Biochemist: The target is the DNA-binding transcriptional dual regulator Crp, from Rhodospirillales.

Target sequence: MGKGQEVLDRRVYGAGEVIFKEGEVGRRCAYLVQSGKVEISKTSGQGEVTILGHITEGGIFGEMALIDNHTRMAMARALEPTAVVIITEAVFEDKLRKADPFIRALLNIFVRNIRETTQRLVNRP

Starting binder: SISEEERRELAAHYRNLLEVLKEFLKQVDPEKVRLVDEFMKDVERFKRGKLSIRELLRRFEEVMKKVLPKDVQEMSREEALAEIRKEAQ

Structure prediction before any mutation:
Amino acid sequence: MGKGQEVLDRRVYGAGEVIFKEGEVGRRCAYLVQSGKVEISKTSGQGEVTILGHITEGGIFGEMALIDNHTRMAMARALEPTAVVIITEAVFEDKLRKADPFIRALLNIFVRNIRETTQRLVNRP
Amino acid sequence: SISEEERRELAAHYRNLLEVLKEFLKQVDPEKVRLVDEFMKDVERFKRGKLSIRELLRRFEEVMKKVLPKDVQEMSREEALAEIRKEAQ
């Protein structure tokens, strides 16, 4: 019974609900979207909103907080009912130390996502 | 076509991934950490505008082929999501 003490939380956000705010401190976790759509945005000092992207099923956001202690660099908001798996820093570090199959799966997703993002930028007119 | 802000953001995403990958490889195949460190230099060149986004992508695919375990490379998106869901309950 060496496994079973790590359980990832699931959470549902309603349409329009803010998941985290730009500048927020203290929540060191990443989110994996199971269903729905999340908008990532930044607001300038003059109130101008820039949309950085949208995250749908299979996408991960907020992951920079797992790796360095930076504050949230953007806002994340659900555009529709959105279900996520929450990957806390503690769970992530434990599984990484053990080279758990979870990390293998997560790396597959990370690699796919960054490839997709890069390809999208390459293909932009 | 790619703005300086977009370039910085993309470089940060690459750096994040590579740091996680290095920690993983230290556990399962430490010989491969050097290859990741070499590609990290390419990410820095890209960040500074010294490497095109097309060349960054090409080198990324090359290094991933060399350093990712075969099972990780061959896993489908659905298989990966299923594994992650198992840990949620």

Structural biologist: Every structure and outcome here is a computed prediction, not a laboratory measurement.

Biochemist: How is binding affected by N16Y, L57Y and A88S?

Structural biologist: It isn't, really, in the prediction. Tyr16 in the binder's first helix covers more than asparagine does, adding the target's Glu63, Leu66 and Phe110, and Tyr57 hydrogen-bonds to target Gln119. These extra contacts bring no clear gain, so we keep the starting design.

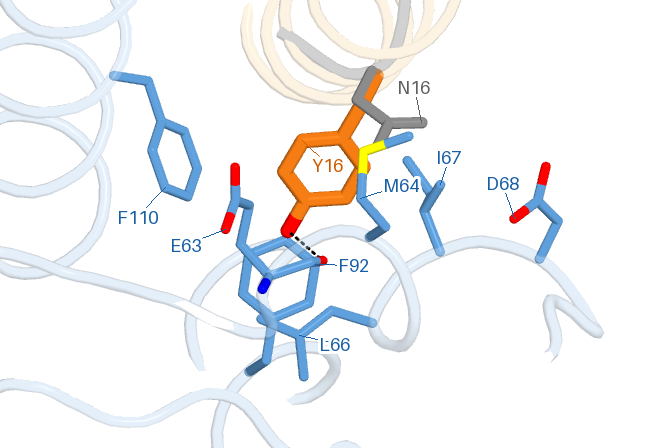
N16Y near target Glu63, Leu66 and Phe110, with the old side chain gray, the new one orange and target residues blue. Throughout, dashed lines are the polar contacts of just the one model drawn; the text goes by what most predictions agree on, which may be fewer bonds.

Biochemist: Is it true that L17D, E23V and E87R would leave binding unaffected?

Structural biologist: Yes, essentially, as modelled. Binder Asp17 loses the target's Val111 and Ile114 and sits near the like-charged Glu63, while Val23 only grazes Leu96. Arg87 swaps a salt bridge to target Lys95 for one to Asp100, which may offset those losses.

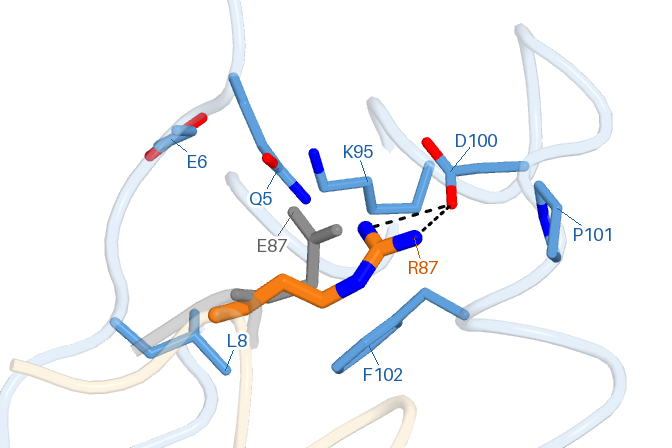
E87R with target Lys95, Asp100 and Phe102.

Biochemist: What consequence do E61D, V72Y and E83V have?

Structural biologist: None to speak of is predicted. The binder's shorter Asp61 still pairs with target Arg115, and Tyr72 keeps the backbone hydrogen bond to Asn108, which needs no particular side chain. Val83 loses target Pro101 but retains Ala105.

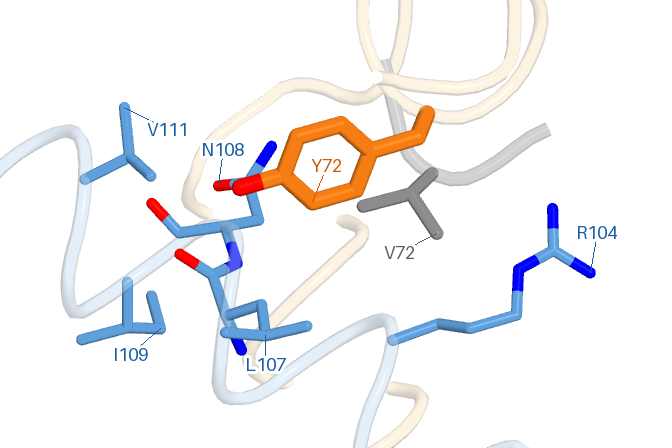
V72Y with target Arg104 and Asn108.

Biochemist: Are E9K, I84V and E87R tolerated without loss of affinity?

Structural biologist: Yes, computed affinity holds. Binder Lys9 picks up target His70. In helix 5, the smaller Val84 loses target Leu32 but stays against Phe102, Ala105 and Leu106, which may suffice. Arg87 gives up the links to Leu8 and Lys95.

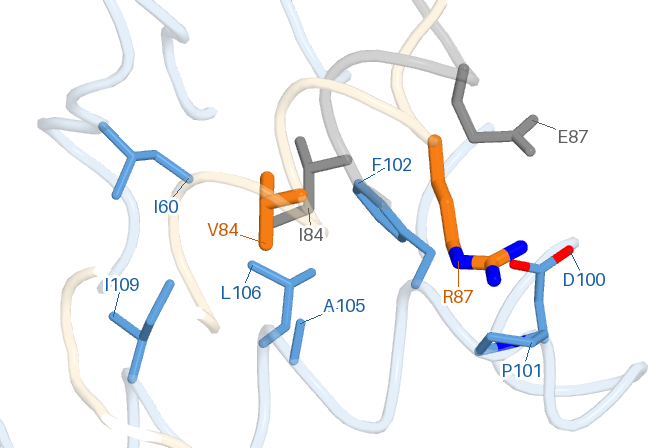
I84V and E87R with target Pro101, Phe102, Ala105 and Leu106.

Biochemist: How does binding respond to S1M, R54Y and F60Y?

Structural biologist: Hardly at all, by prediction. The binder's Met1 keeps a backbone bond to target Arg124, and Tyr54 replaces arginine against Val122. Tyr60 preserves the ring's contact with Val111 and Ile114, and its added hydrogen bond brings no evident benefit.

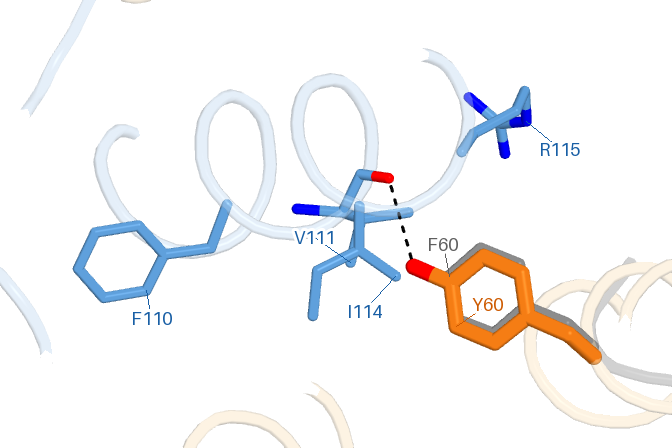
F60Y with target Val111, Ile114 and Arg115.

Biochemist: Would Y14L, F60L and V72T leave binding unaffected?

Structural biologist: Yes, it is expected to stay level. Binder Leu14 has no hydroxyl to bond with target Thr118, and Leu60 loses Val111 and only brushes Ile114. Perhaps in compensation, Thr72 hydrogen-bonds to target Arg104, and the binder's Leu10 reaches Ile114.

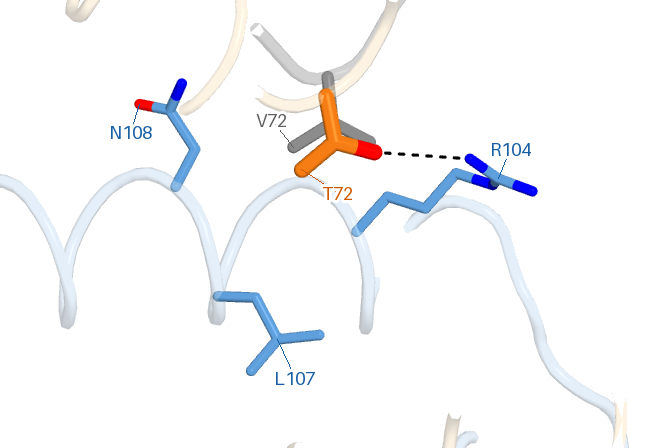
V72T with target Arg104 and Asn108.

Biochemist: What follows from E4D, L17F and E87Y?

Structural biologist: Predicted binding is unchanged. Binder position 4 makes no lasting contact either way, and Phe17 covers the same hydrophobic target patch as leucine: Phe110, Val111 and Ile114. Tyr87 trades the Lys95 salt bridge for a hydrogen bond to Asp100.

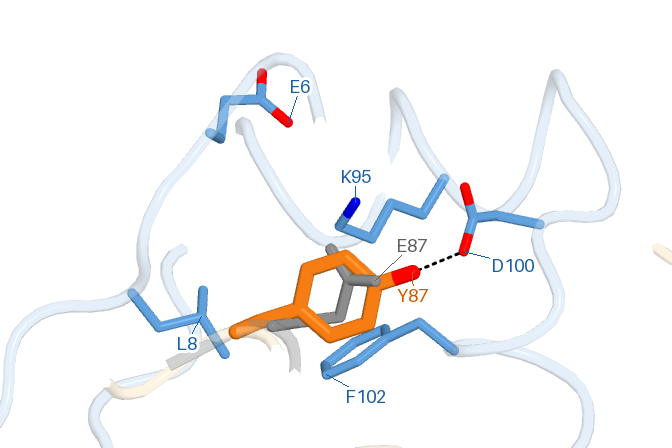
E87Y with target Leu8, Lys95, Asp100 and Phe102.

Biochemist: Does the binder tolerate R85K, E87M and A88I?

Structural biologist: Yes, with similar modelled affinity. Its Lys85 drops the salt bridge to target Glu57, Met87 retains only Phe102, and Ile88 only Val85. Shedding these contacts at no clear cost suggests that the binder's tail contributes little.

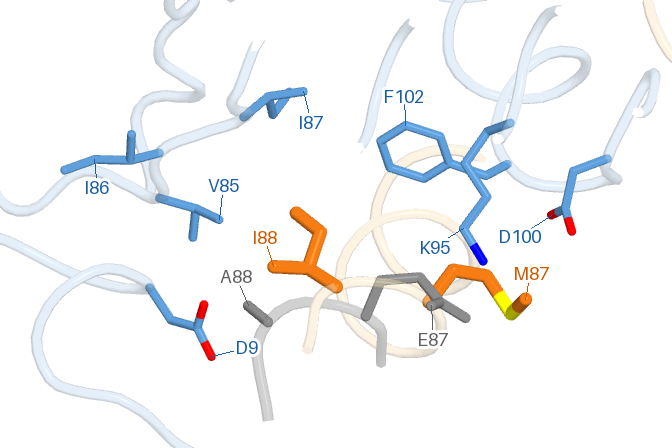
E87M and A88I with target Val85 and Phe102.

Biochemist: How is binding affected by F60L and E87L?

Structural biologist: Not appreciably, in the prediction. Binder Leu60 leaves target Val111 but lies against Ile114 and Arg115, so a ring seems optional here. Leu87 loses the Lys95 salt bridge while keeping the backbone bond to Leu8 and contact with Phe102.

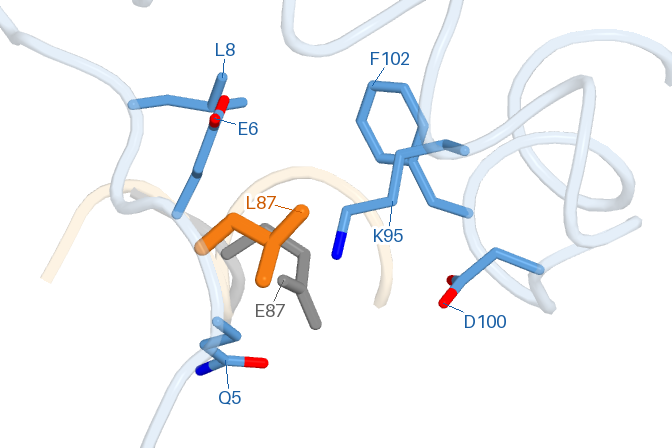
E87L with target Leu8, Lys95 and Phe102.

Biochemist: Is it true that L21F, E23L and A80K would make no difference?

Structural biologist: Essentially, as computed. The binder's larger Phe21 adds target Val111 to Leu107, and Leu23 stays on Leu96. Lys80 abandons alanine's seat against Ala105, Asn108 and Ile109; the contacts don't explain why that goes unpunished.

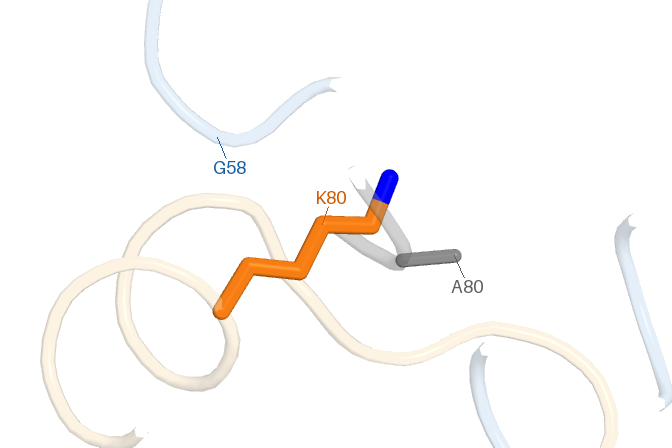
A80K near target Gly58, with the old binder laid onto the new pose.

Biochemist: What consequence do E61D, L81I and I84P have?

Structural biologist: None of note is predicted. Binder Asp61 again pairs with target Arg115. Ile81 loses Leu32 and Ile109, while Pro84 loses Ala105 and Leu106. Proline usually disrupts helices, so this part of helix 5 appears forgiving. The starting design remains the running best.

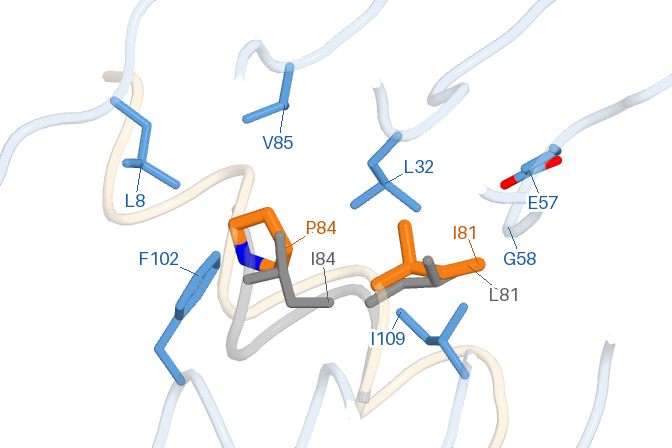
I84P and L81I with target Leu32, Glu57, Gly58 and Phe102.

Biochemist: Are E9N, M40F and S76T tolerated without loss of affinity?

Structural biologist: Yes, and predicted affinity even improves, making this the running best. Binder Asn9 meets target Leu52, where glutamate only skims Met73. Position 40 still makes no steady target contact, and Thr76, like serine, just grazes Asn108 and Arg112. The binder's Arg77 switches from target Glu116 to the backbone of Glu57. These modest shifts don't reveal which substitution matters.

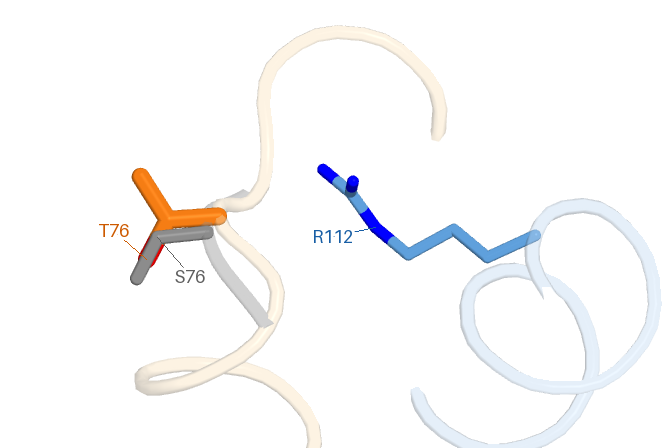
S76T with target Arg112.

Biochemist: On that background, how is binding affected by N16F and E61D?

Structural biologist: Positively, in the prediction, and both carry forward. Binder Phe16 keeps asparagine's contacts with target Glu63 and Met64 and adds Ile67 and Phe110, while Asp61 preserves the Arg115 salt bridge. Burying a ring in that nonpolar patch is a plausible cause. However, the design with Tyr16 covers similar ground without gain, so the hydroxyl or the accompanying substitutions may matter.

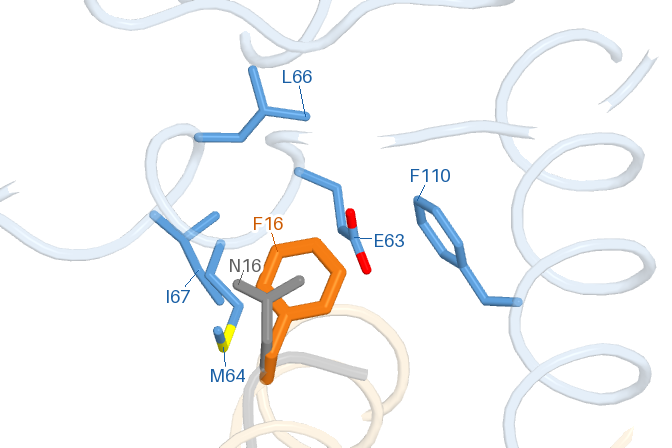
N16F with target Glu63, Met64, Ile67 and Phe110.

Biochemist: Would adding I2Y, E19K and F39H leave binding unaffected?

Structural biologist: No, it is predicted to rise, giving a new running best. Binder Lys19 keeps the contact with target Ile67 and forms a salt bridge to Asp68, which glutamate's charge cannot do. Tyr2 settles against Leu121, which isoleucine now only skims, and position 39 stays off the interface. Both new contacts may help, but neither is tested alone.

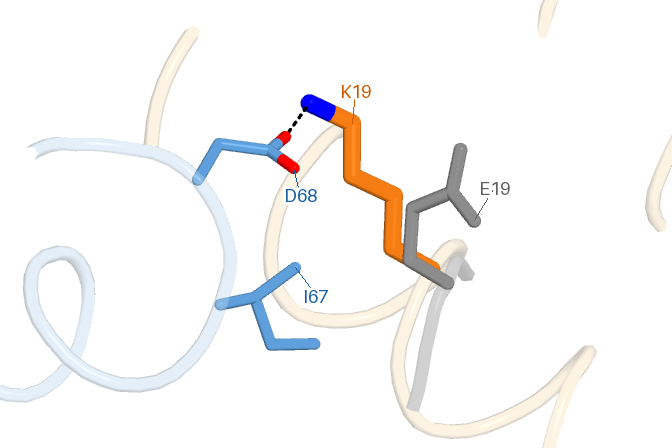
E19K with target Ile67 and Asp68.

Biochemist: What consequence do F24L, Q27A and M75R have?

Structural biologist: Modelled binding becomes far weaker, so we discard them. Binder Leu24 shifts from target Ala99 and Arg104 toward Phe92, Ile103, Leu106 and Phe110, and Ala27 loses glutamine's hydrogen bond to the Leu96 backbone. Arg75 keeps its backbone bonds but loses methionine's fit against Arg104, Ala105 and Asn108. A positive charge may suit that arginine-rich stretch poorly, though any of the three could be responsible.

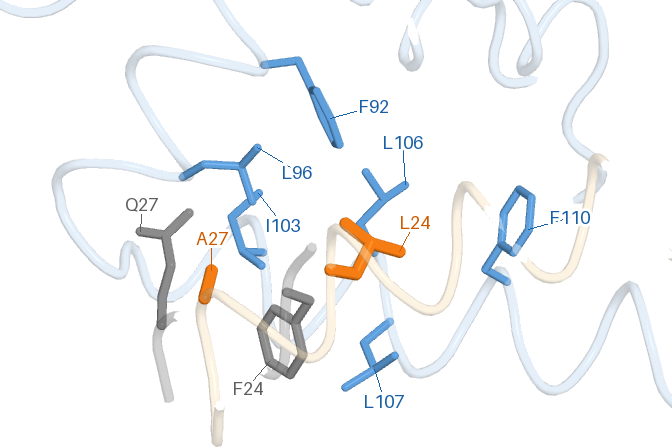
F24L and Q27A with target Phe92, Leu96, Ile103 and Leu107, the old binder laid onto the new pose.

Biochemist: Are H13R, F24V and R85K tolerated?

Structural biologist: Yes, with predicted affinity about the same, so the running best stands. Binder Arg13 turns histidine's hydrogen bond with target Glu63 into a salt bridge and bonds to Thr117. Lys85 loses its pairing with Glu57, and Val24 retains only Leu107. Losing the ring at 24 is therefore not always costly.

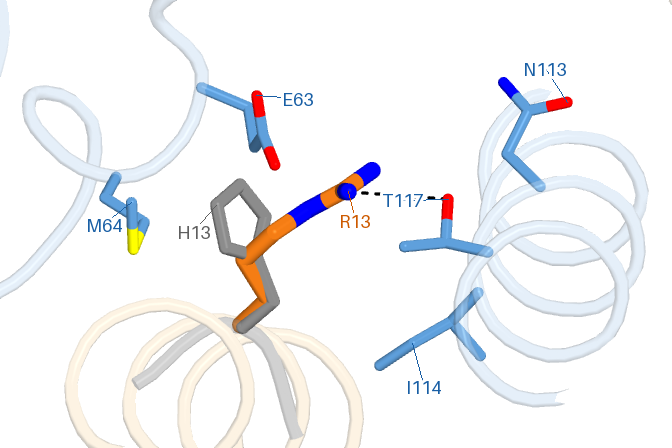
H13R with target Glu63, Met64 and Thr117.

Biochemist: How is binding affected by L17N, E83S and I84M?

Structural biologist: Negatively, as computed. The binder's polar Asn17 loses target Val111 and Ile114, Ser83 draws back from Pro101 and Ala105, and Met84 keeps isoleucine's partners. Lost hydrophobic contact is a reasonable suspect, but the earlier design with Asp17 holds level, so position 17 cannot simply take the blame.

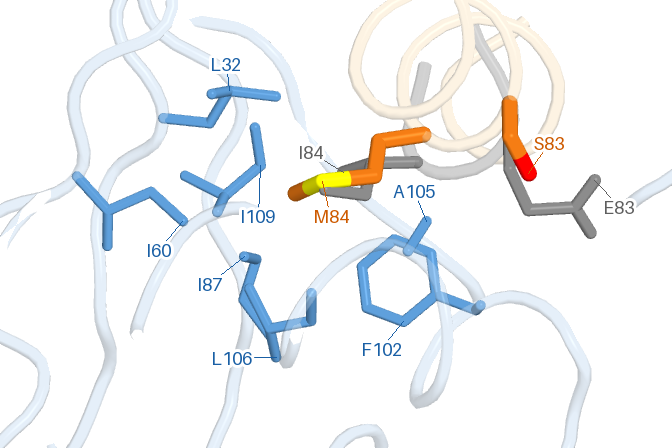
I84M and E83S with target Leu32, Phe102, Ala105 and Leu106.

Biochemist: Is it true that E5D, R85Q and E87D would leave binding unaffected?

Structural biologist: Yes, essentially, in the prediction. Binder Asp5 loses target Lys42 but keeps Thr50, and Gln85 exchanges the Glu57 salt bridge for a hydrogen bond to Gln34. Asp87 still bonds to Leu8 and Lys95. The tail again looks permissive.

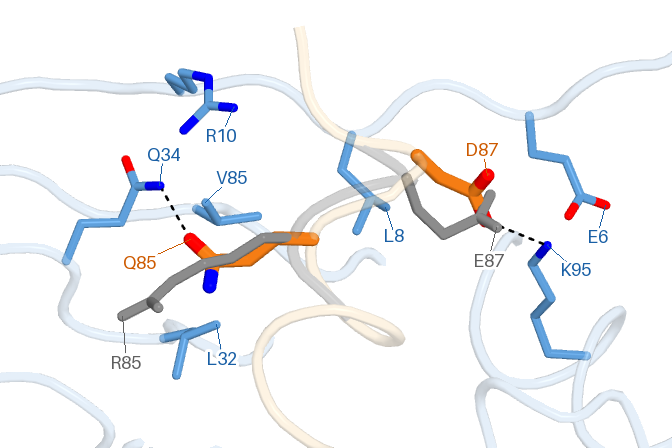
E87D and R85Q with target Leu8, Leu32, Gln34 and Lys95.

Biochemist: What consequence do H13A and I53S have?

Structural biologist: Predicted binding becomes weaker. Binder Ala13 loses the hydrogen bond to target Glu63 and the contact with Met64. In helix 3, the small, polar Ser53 scarcely reaches Thr118, Leu121 and Val122, which isoleucine covers. Either loss could account for the drop.

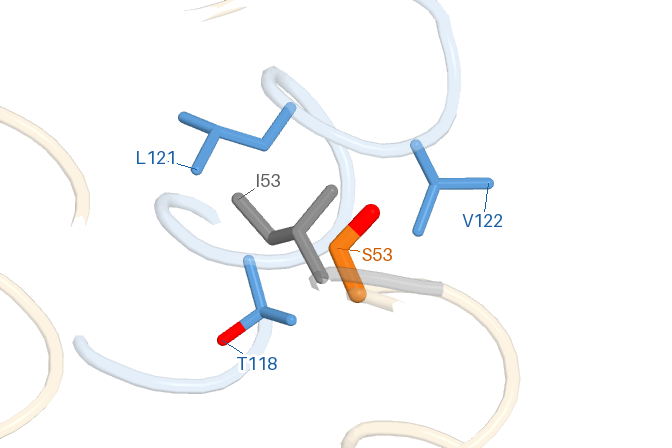
I53S with target Thr118, Leu121 and Val122.

Biochemist: Which design is best overall?

Structural biologist: The one carrying I2Y, E9N, N16F, E19K, F39H, M40F, E61D and S76T. It is predicted to bind far better than the start, with a confidently modelled interface.

Final binder: SYSEEERRNLAAHYRFLLKVLKEFLKQVDPEKVRLVDEHFKDVERFKRGKLSIRELLRRFDEVMKKVLPKDVQEMTREEALAEIRKEAQ

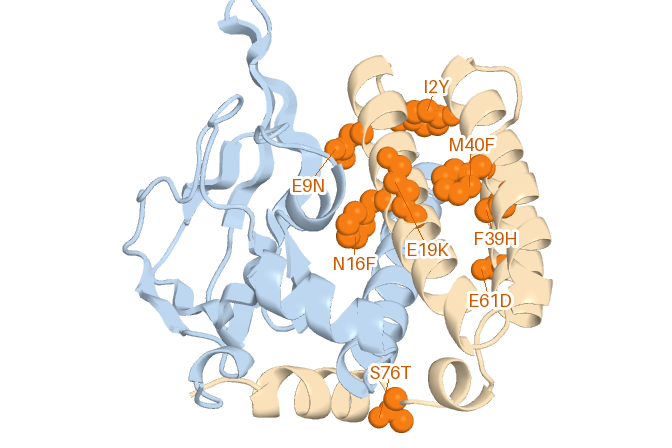
The final complex, with the target pale blue, the binder pale orange and the side chains that differ from the start as orange spheres.

Biochemist: What does this target want from a binder?

Structural biologist: The predictions favor nonpolar cover along the target helix running from Phe102 to Val122. Binder Leu17, Leu21, Phe24, Ile53, Leu57 and Phe60 supply much of it, with Met75 and Ile84 alongside, and several accept other hydrophobic residues. They also favor phenylalanine at binder position 16, against target Met64, Ile67 and Phe110, and perhaps tyrosine at 2, against Leu121.

Around that core, the favored designs match polar partners: histidine or arginine at binder position 13 for target Glu63, lysine at 19 for Asp68, and acidic residues at 6, 61 and 71 for Arg124, Arg115 and Arg104. Binder positions 85, 87 and 88 vary freely among the residues tried.

The predictions argue against shrinking binder positions 13 and 53 together, against L17N with E83S and I84M, and most strongly against F24L with Q27A and M75R. Since substitutions come in groups, these warnings apply to the combinations rather than to any single residue.